# Side-chain swaps in an antibody Fv against a cyanophage baseplate protein

The target was a Pam3 plug gp18 domain-containing protein from a cyanophage baseplate (unclassified Caudoviricetes), and the sequence may be just one domain of it. The site centred on its last helix and the short tail beyond.

Target sequence: MQLVQISAVPSQQFSIPLGGNNYDIKLYSIDGAMAYDLDINSQRLDNNGVWLISGFKMFNDVPLLVYRSQEVNGNLLLQISEDEIPDYTRFGLSQFLYYLTASEAEAYRTVTDL

Starting Fv: VH: DVQLQESGPSLVKPSQTLSLTCSVTGDSKRYRGWSWIRKFPGNRLEYMGYVKNDGSTNYNPSLKSRISITRDTSKNQYYLDLNSVTTEDTATYYCANYGYSYWGQGTLVTVSA VL: DIVLTQSPATLSVTPGNSVSLSCRASQSVYFFLHWYQQKSHESPRLLIKAATTRMSGIPSRFSGSGSGTDFTLSINSVETEDFGMYFCQQLLGFNRTFGGGTKLEIK

Numbering runs sequentially along each chain. Binder residues are marked VH or VL, and unmarked residues belong to the target. All structures and binding effects here were computed and would need experiments to confirm them.

At the start, the VL loops lay against E104, A107, Y108, T110 and V111 of the helix and also reached M1. The VH loops met E106, R109 and T110 and surrounded the tail residues D113 and L114. Each round was made from, and compared with, the best design so far, called the reference.

## Round 1: VL F94W

With VL F94W, in CDR-L3, predicted affinity rose. The phenylalanine had made no lasting contact with the target, whereas the tryptophan rested against S103 and E106. Its larger ring probably reached helix surface that the smaller one had left uncovered. The variant became the reference.

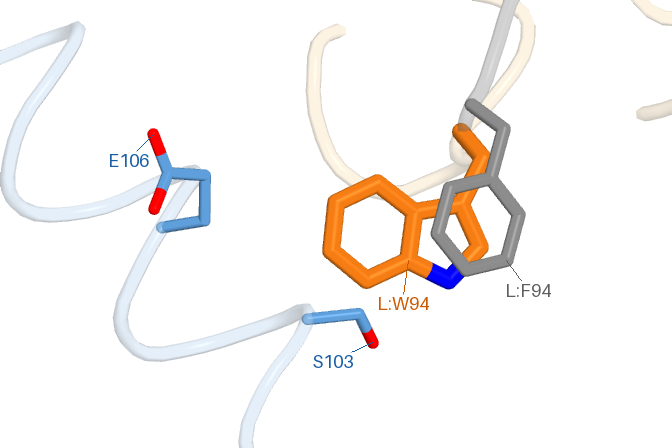
VL F94W beside S103 and E106, with the old side chain gray, the new one orange and target residues blue. Dashes in these pictures mark polar contacts in a single prediction; the text goes by what most predictions agree on, which may be fewer bonds.

## Round 2: VH Y98F

VH Y98F, in CDR-H3, made the modelled interaction stronger. The tyrosine had hydrogen-bonded to E106 and T110 while lying against R109, T110 and D113. Phenylalanine gave up those bonds but packed against all of these residues, and the VH R32 backbone gained a hydrogen bond to D113. The ring seemed to matter more than the hydroxyl, whose bonds may not have repaid the cost of shedding water. The swap was carried forward.

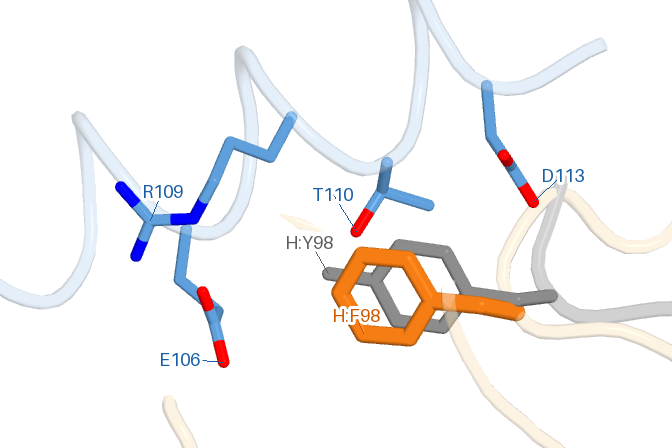
VH Y98F with E106, R109, T110 and D113.

## Round 3: VL H34Q

Predicted binding was essentially unchanged by VL H34Q, in CDR-L1. The histidine had packed against V111, which glutamine only grazed. Elsewhere, VL L91 picked up contact with A107, and VH K52 was no longer close to the like-charged R68, so small gains may have offset a small loss. The reference kept its histidine.

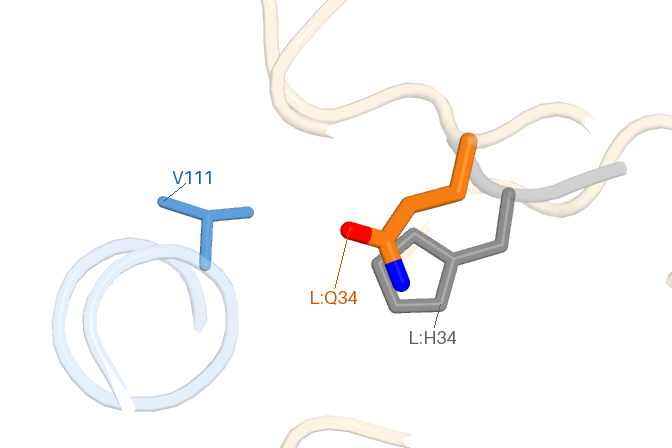
VL H34Q next to V111.

## Round 4: VH N97D and VL R96L

Together, VH N97D and VL R96L were predicted to destabilize the complex severely, and no reliable binding pose emerged. In CDR-H3, the asparagine had hydrogen-bonded to D113 and the L114 backbone; aspartate could not donate such bonds and would bring negative charge to an acidic tail. In CDR-L3, the arginine had hydrogen-bonded to T110 and leaned on it, and leucine lacked the polar tip. Either swap could have been responsible, and both were dropped.

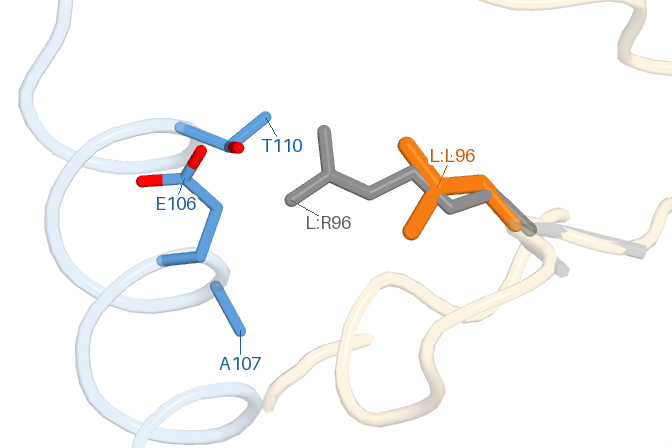
VL R96L, with the variant laid onto the earlier design's pose, near E106, A107 and T110.

## Round 5: VH G99T

Predicted affinity fell steeply with VH G99T, in CDR-H3. The glycine backbone had hydrogen-bonded to D113, and the variant could not be placed on the target with confidence. A branched side chain may have crowded this close approach or restricted the shape of the loop. The reference stood.

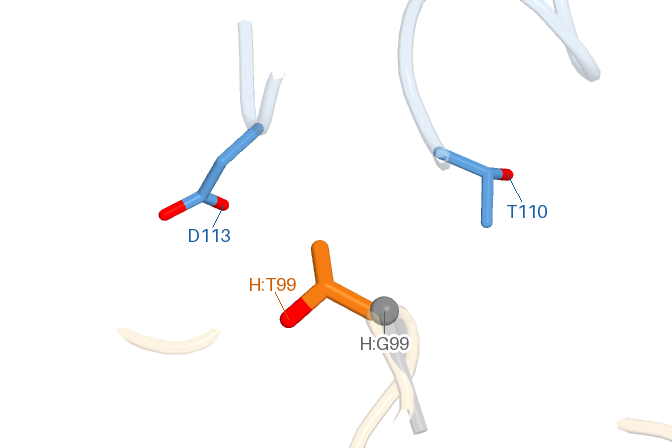
VH G99T with T110 and D113.

## Round 6: VL R96K

VL R96K made the modelled interaction much weaker. Arginine's hydrogen bond and packing with T110 disappeared, and lysine merely brushed E106. Hydrogen bonds from VH R32 to D113 and from VL K49 to the V111 backbone were also lost. Since the charge was preserved, the position apparently needed the reach and flat, multi-donor tip of arginine. Lysine was not adopted.

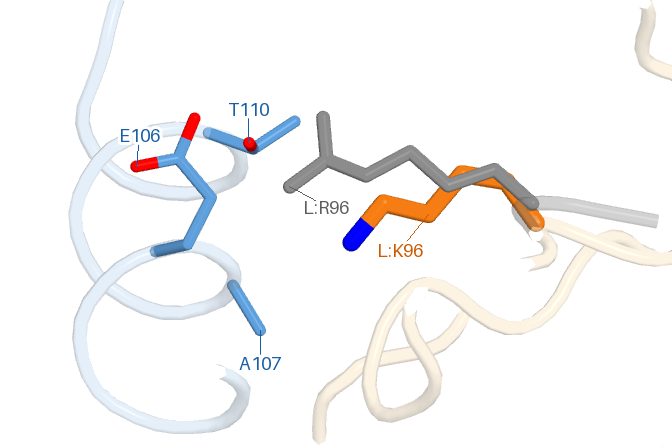
VL R96K near E106, A107 and T110.

## Round 7: VH S101F

VH S101F, in CDR-H3, reduced predicted binding. Serine had hydrogen-bonded to the backbone of L114, the last residue of the target chain, and phenylalanine packed against that leucine instead. A small polar group seemed to suit the chain end better than added hydrophobic bulk. Serine stayed.

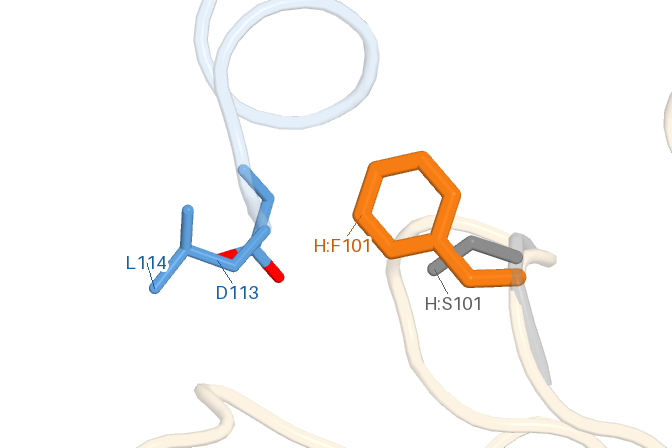
VH S101F beside D113 and L114.

## Round 8: VL L92Y and VL R96Y

The CDR-L3 pair VL L92Y and VL R96Y was far inferior by the score and yielded no dependable pose. The leucine had packed against E104, with its backbone hydrogen-bonded to S103, while the arginine had held T110. Given round 6, losing the arginine may have been enough, so the effect of tyrosine at VL 92 remained unknown. Neither swap was kept.

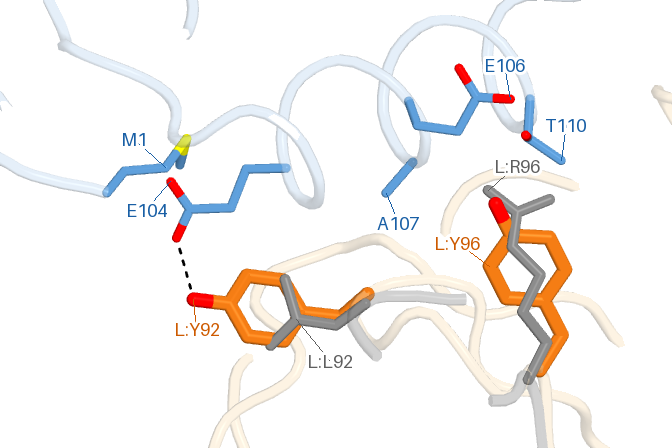
VL L92Y and VL R96Y with M1, E104, E106, A107 and T110.

## Round 9: VH Y31S and VL R96P

Combining VH Y31S with VL R96P greatly reduced predicted binding, leaving the pose uncertain. The CDR-H1 tyrosine had rested on L114, and serine offered little surface to replace it. Proline could not reproduce the arginine's hydrogen bond to T110 and may also have distorted CDR-L3. The two effects could not be separated, and the reference was retained.

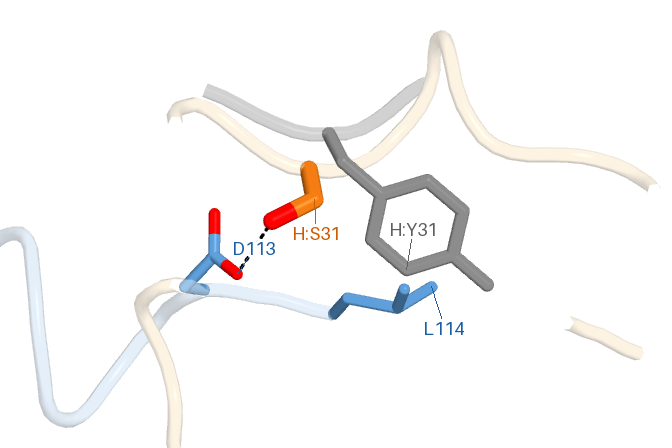
VH Y31S near D113 and L114.

## Round 10: VL Y30F and VL F32S

The modelled interaction became far weaker with VL Y30F and VL F32S, both in CDR-L1, and no trustworthy pose was found. The tyrosine had lain against M1 and hydrogen-bonded to its backbone. The phenylalanine had covered A107, Y108 and V111, a hydrophobic patch that serine would be poorly suited to bury. Both swaps were discarded, with neither isolated as the cause.

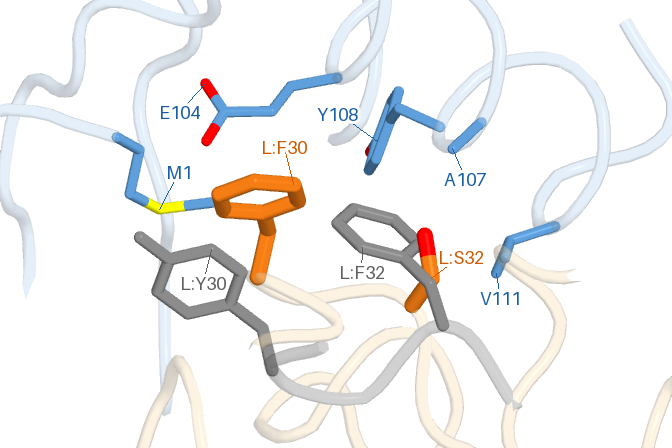
VL Y30F and VL F32S with M1, E104, A107, Y108 and V111.

## Round 11: VL Y30N

VL Y30N left predicted affinity about level. Asparagine gave up the tyrosine's hydrogen bond and packing with M1, keeping only a faint contact, while VL F32 gained contact with E104. The hold on M1 therefore looked dispensable, which suggested that VL F32S had been the more damaging swap in round 10. The reference did not change.

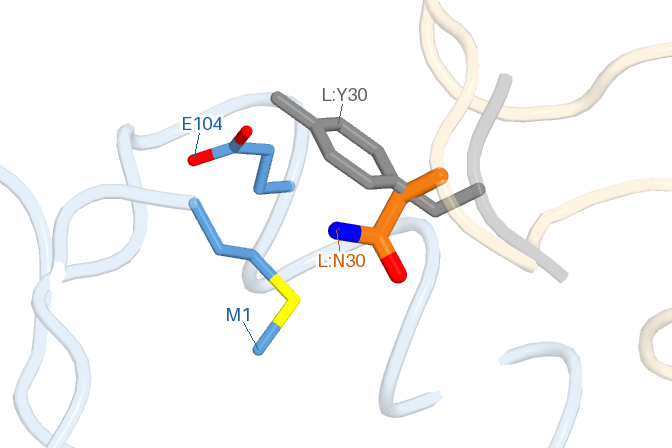
VL Y30N near M1 and E104.

## Round 12: VL F31Y

VL F31Y, in CDR-L1, was predicted to stabilize the complex. Phenylalanine had packed against Y108, whereas tyrosine made only glancing contacts with M1, Q79, Y108 and V111. Elsewhere, VH R32 gained a hydrogen bond to the T112 backbone. A hydroxyl may have suited the polar edge near Q79, but the local contacts did not clearly explain the gain. This variant became the reference.

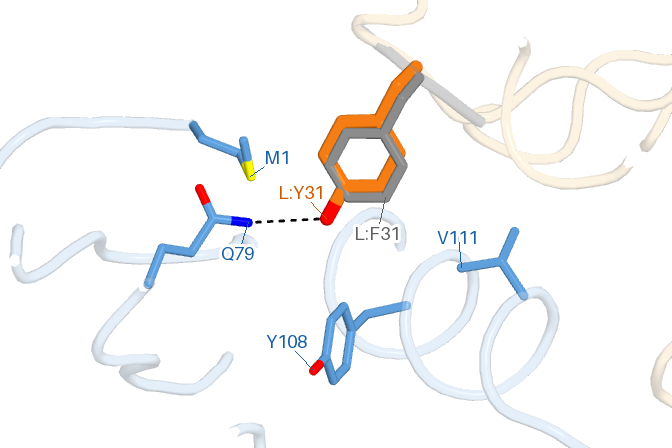
VL F31Y among M1, Q79, Y108 and V111.

## Round 13: VH D27L and VH K52R

Predicted binding improved with VH D27L and VH K52R together. Position 27, in CDR-H1, had no persistent target contact before or after. In CDR-H2, arginine kept the lysine's salt bridge to E106 but traded packing on E106 for packing on R68, its like-charged neighbour now being R68 instead of R109. Arginines can stack despite their charge, which may have helped, although neither swap was tested alone. Hydrogen bonds from VH R32 to the T112 backbone and from VH N97 to D113 were lost. Both swaps were carried forward.

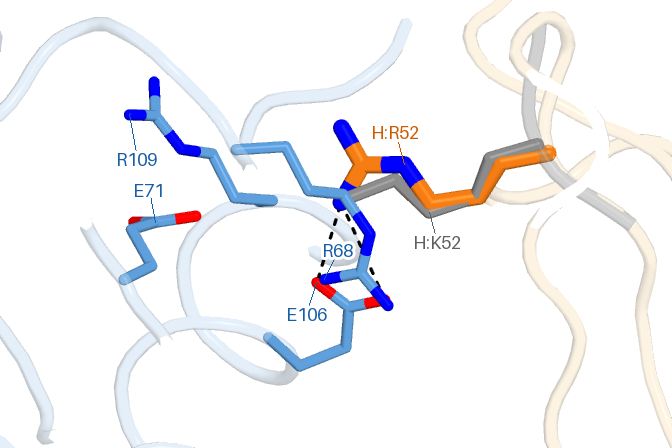
VH K52R with R68, E71, E106 and R109.

## Round 14: VH G99T

On the updated reference, VH G99T was again predicted to destabilize the complex strongly. Threonine pressed against D113 in place of glycine's backbone hydrogen bond. VH Y31 lost contact with L114, and VH R32 left R109 and bonded to the L114 backbone. Even with a new salt bridge from VH K29 to D113, the side chain seemed to have forced a poorer fit around the tail. Glycine was kept.

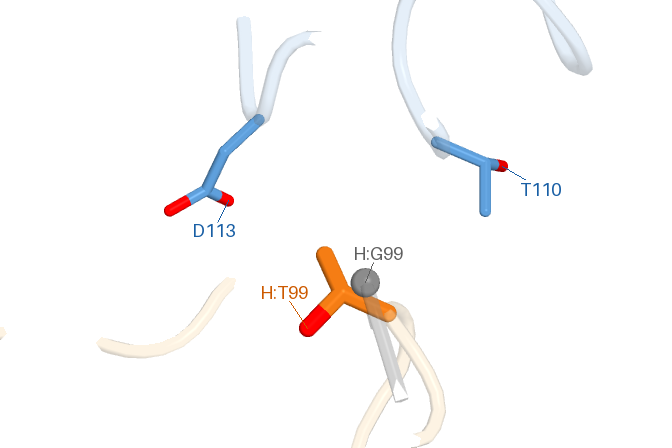
VH G99T beside T110 and D113.

## Round 15: VL W94R

VL W94R caused a large fall in predicted affinity. Tryptophan had covered A102, S103 and E106, but arginine made no stable contact, despite the nearby acid. Hydrogen bonds from VL L92 to S103 and from VL R96 to the E106 backbone also vanished. As in round 1, a broad ring appeared to suit this spot, perhaps steadying the rest of CDR-L3. Tryptophan remained.

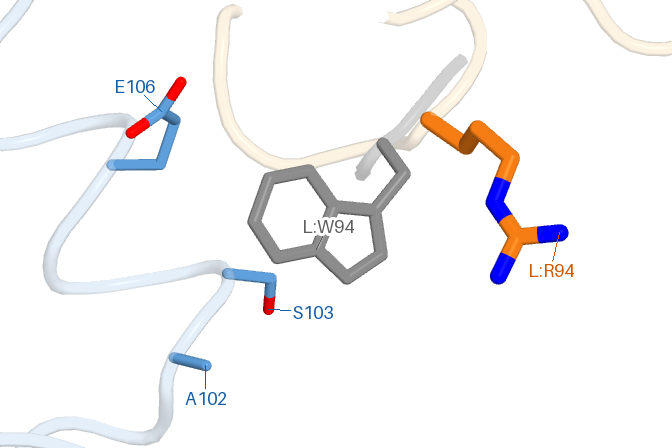
VL W94R with A102, S103 and E106.

## Round 16: VH G99T and VL M55L

VH G99T paired with VL M55L was far inferior by the score. Threonine again exchanged the backbone bond to D113 for packing, VH Y31 came off L114, and VH R32 lost its bond to T112 and its packing on D113. Neither residue at VL 55, in CDR-L2, engaged the target consistently, so threonine was the likely cause. The pair was dropped.

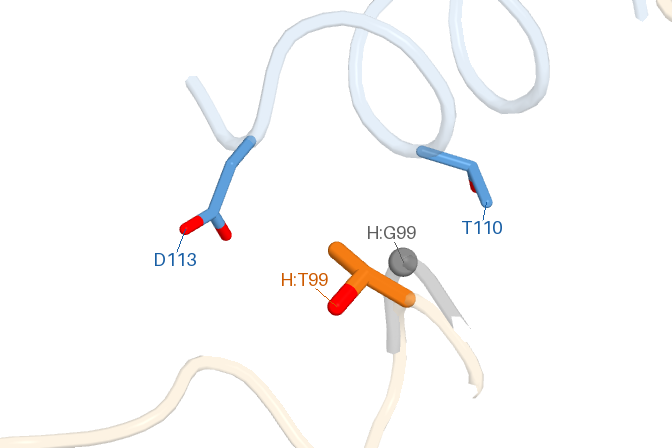
VH G99T near T110 and D113.

## Round 17: VH G99T and VL Y30N

With VH G99T and VL Y30N, the modelled interaction was much weaker. Threonine sat against D113 without the backbone bond, and the VH contacts around the tail rearranged much as in round 14. Asparagine, replacing the tyrosine bonded to M1, scarcely reached that residue. Because VL Y30N had been neutral in round 11, the loss probably came from threonine. The reference stood.

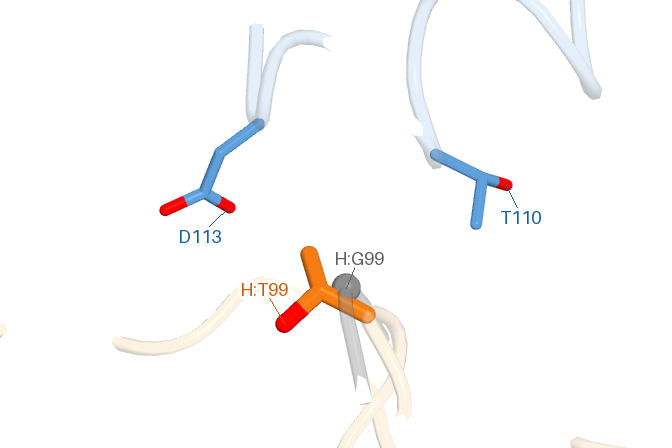
VH G99T with T110 and D113.

## The final design and what the target wants

The best design came from round 13 and carried VH D27L, K52R and Y98F with VL F31Y and F94W. Its predicted binding was greatly improved over the start, and its interface was modelled with confidence. In this model, VL Y31 hydrogen-bonded to Q79 and VH S56 to R68.

Final Fv: VH: DVQLQESGPSLVKPSQTLSLTCSVTGLSKRYRGWSWIRKFPGNRLEYMGYVRNDGSTNYNPSLKSRISITRDTSKNQYYLDLNSVTTEDTATYYCANFGYSYWGQGTLVTVSA VL: DIVLTQSPATLSVTPGNSVSLSCRASQSVYYFLHWYQQKSHESPRLLIKAATTRMSGIPSRFSGSGSGTDFTLSINSVETEDFGMYFCQQLLGWNRTFGGGTKLEIK

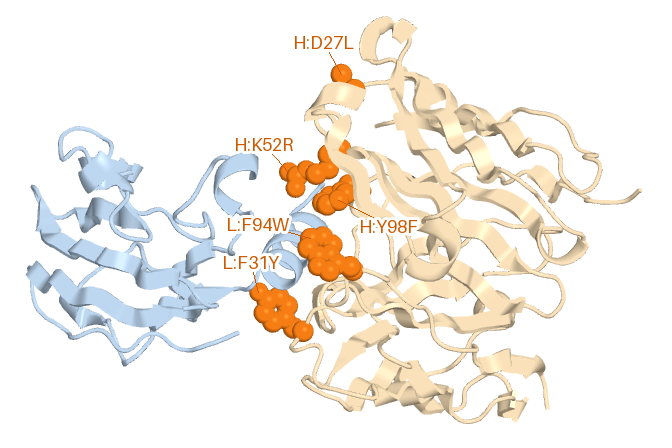
The final complex, with the target pale blue, the binder pale orange and side chains that differ from the start as orange spheres.

Along the helix, the predictions favored aromatic cover: tryptophan at VL 94 over A102, S103 and E106, phenylalanine at VH 98 across E106, R109 and T110, and tyrosine at VL 31 near Q79. Phenylalanine at VL 32, over A107, Y108 and V111, also looked important, though it was never changed alone. VL 30 and VL 34 each tolerated an amide side chain.

The polar anchors appeared to need exact geometry. The predictions favored arginine at VL 96 against T110, glycine at VH 99 for a backbone bond to D113, and serine at VH 101 for the L114 backbone. A basic residue at VH 52 paired with E106, with arginine preferred only alongside VH D27L. They argued against replacing VL R96, even with lysine, putting arginine at VL 94, or crowding the tail with threonine at VH 99 or phenylalanine at VH 101.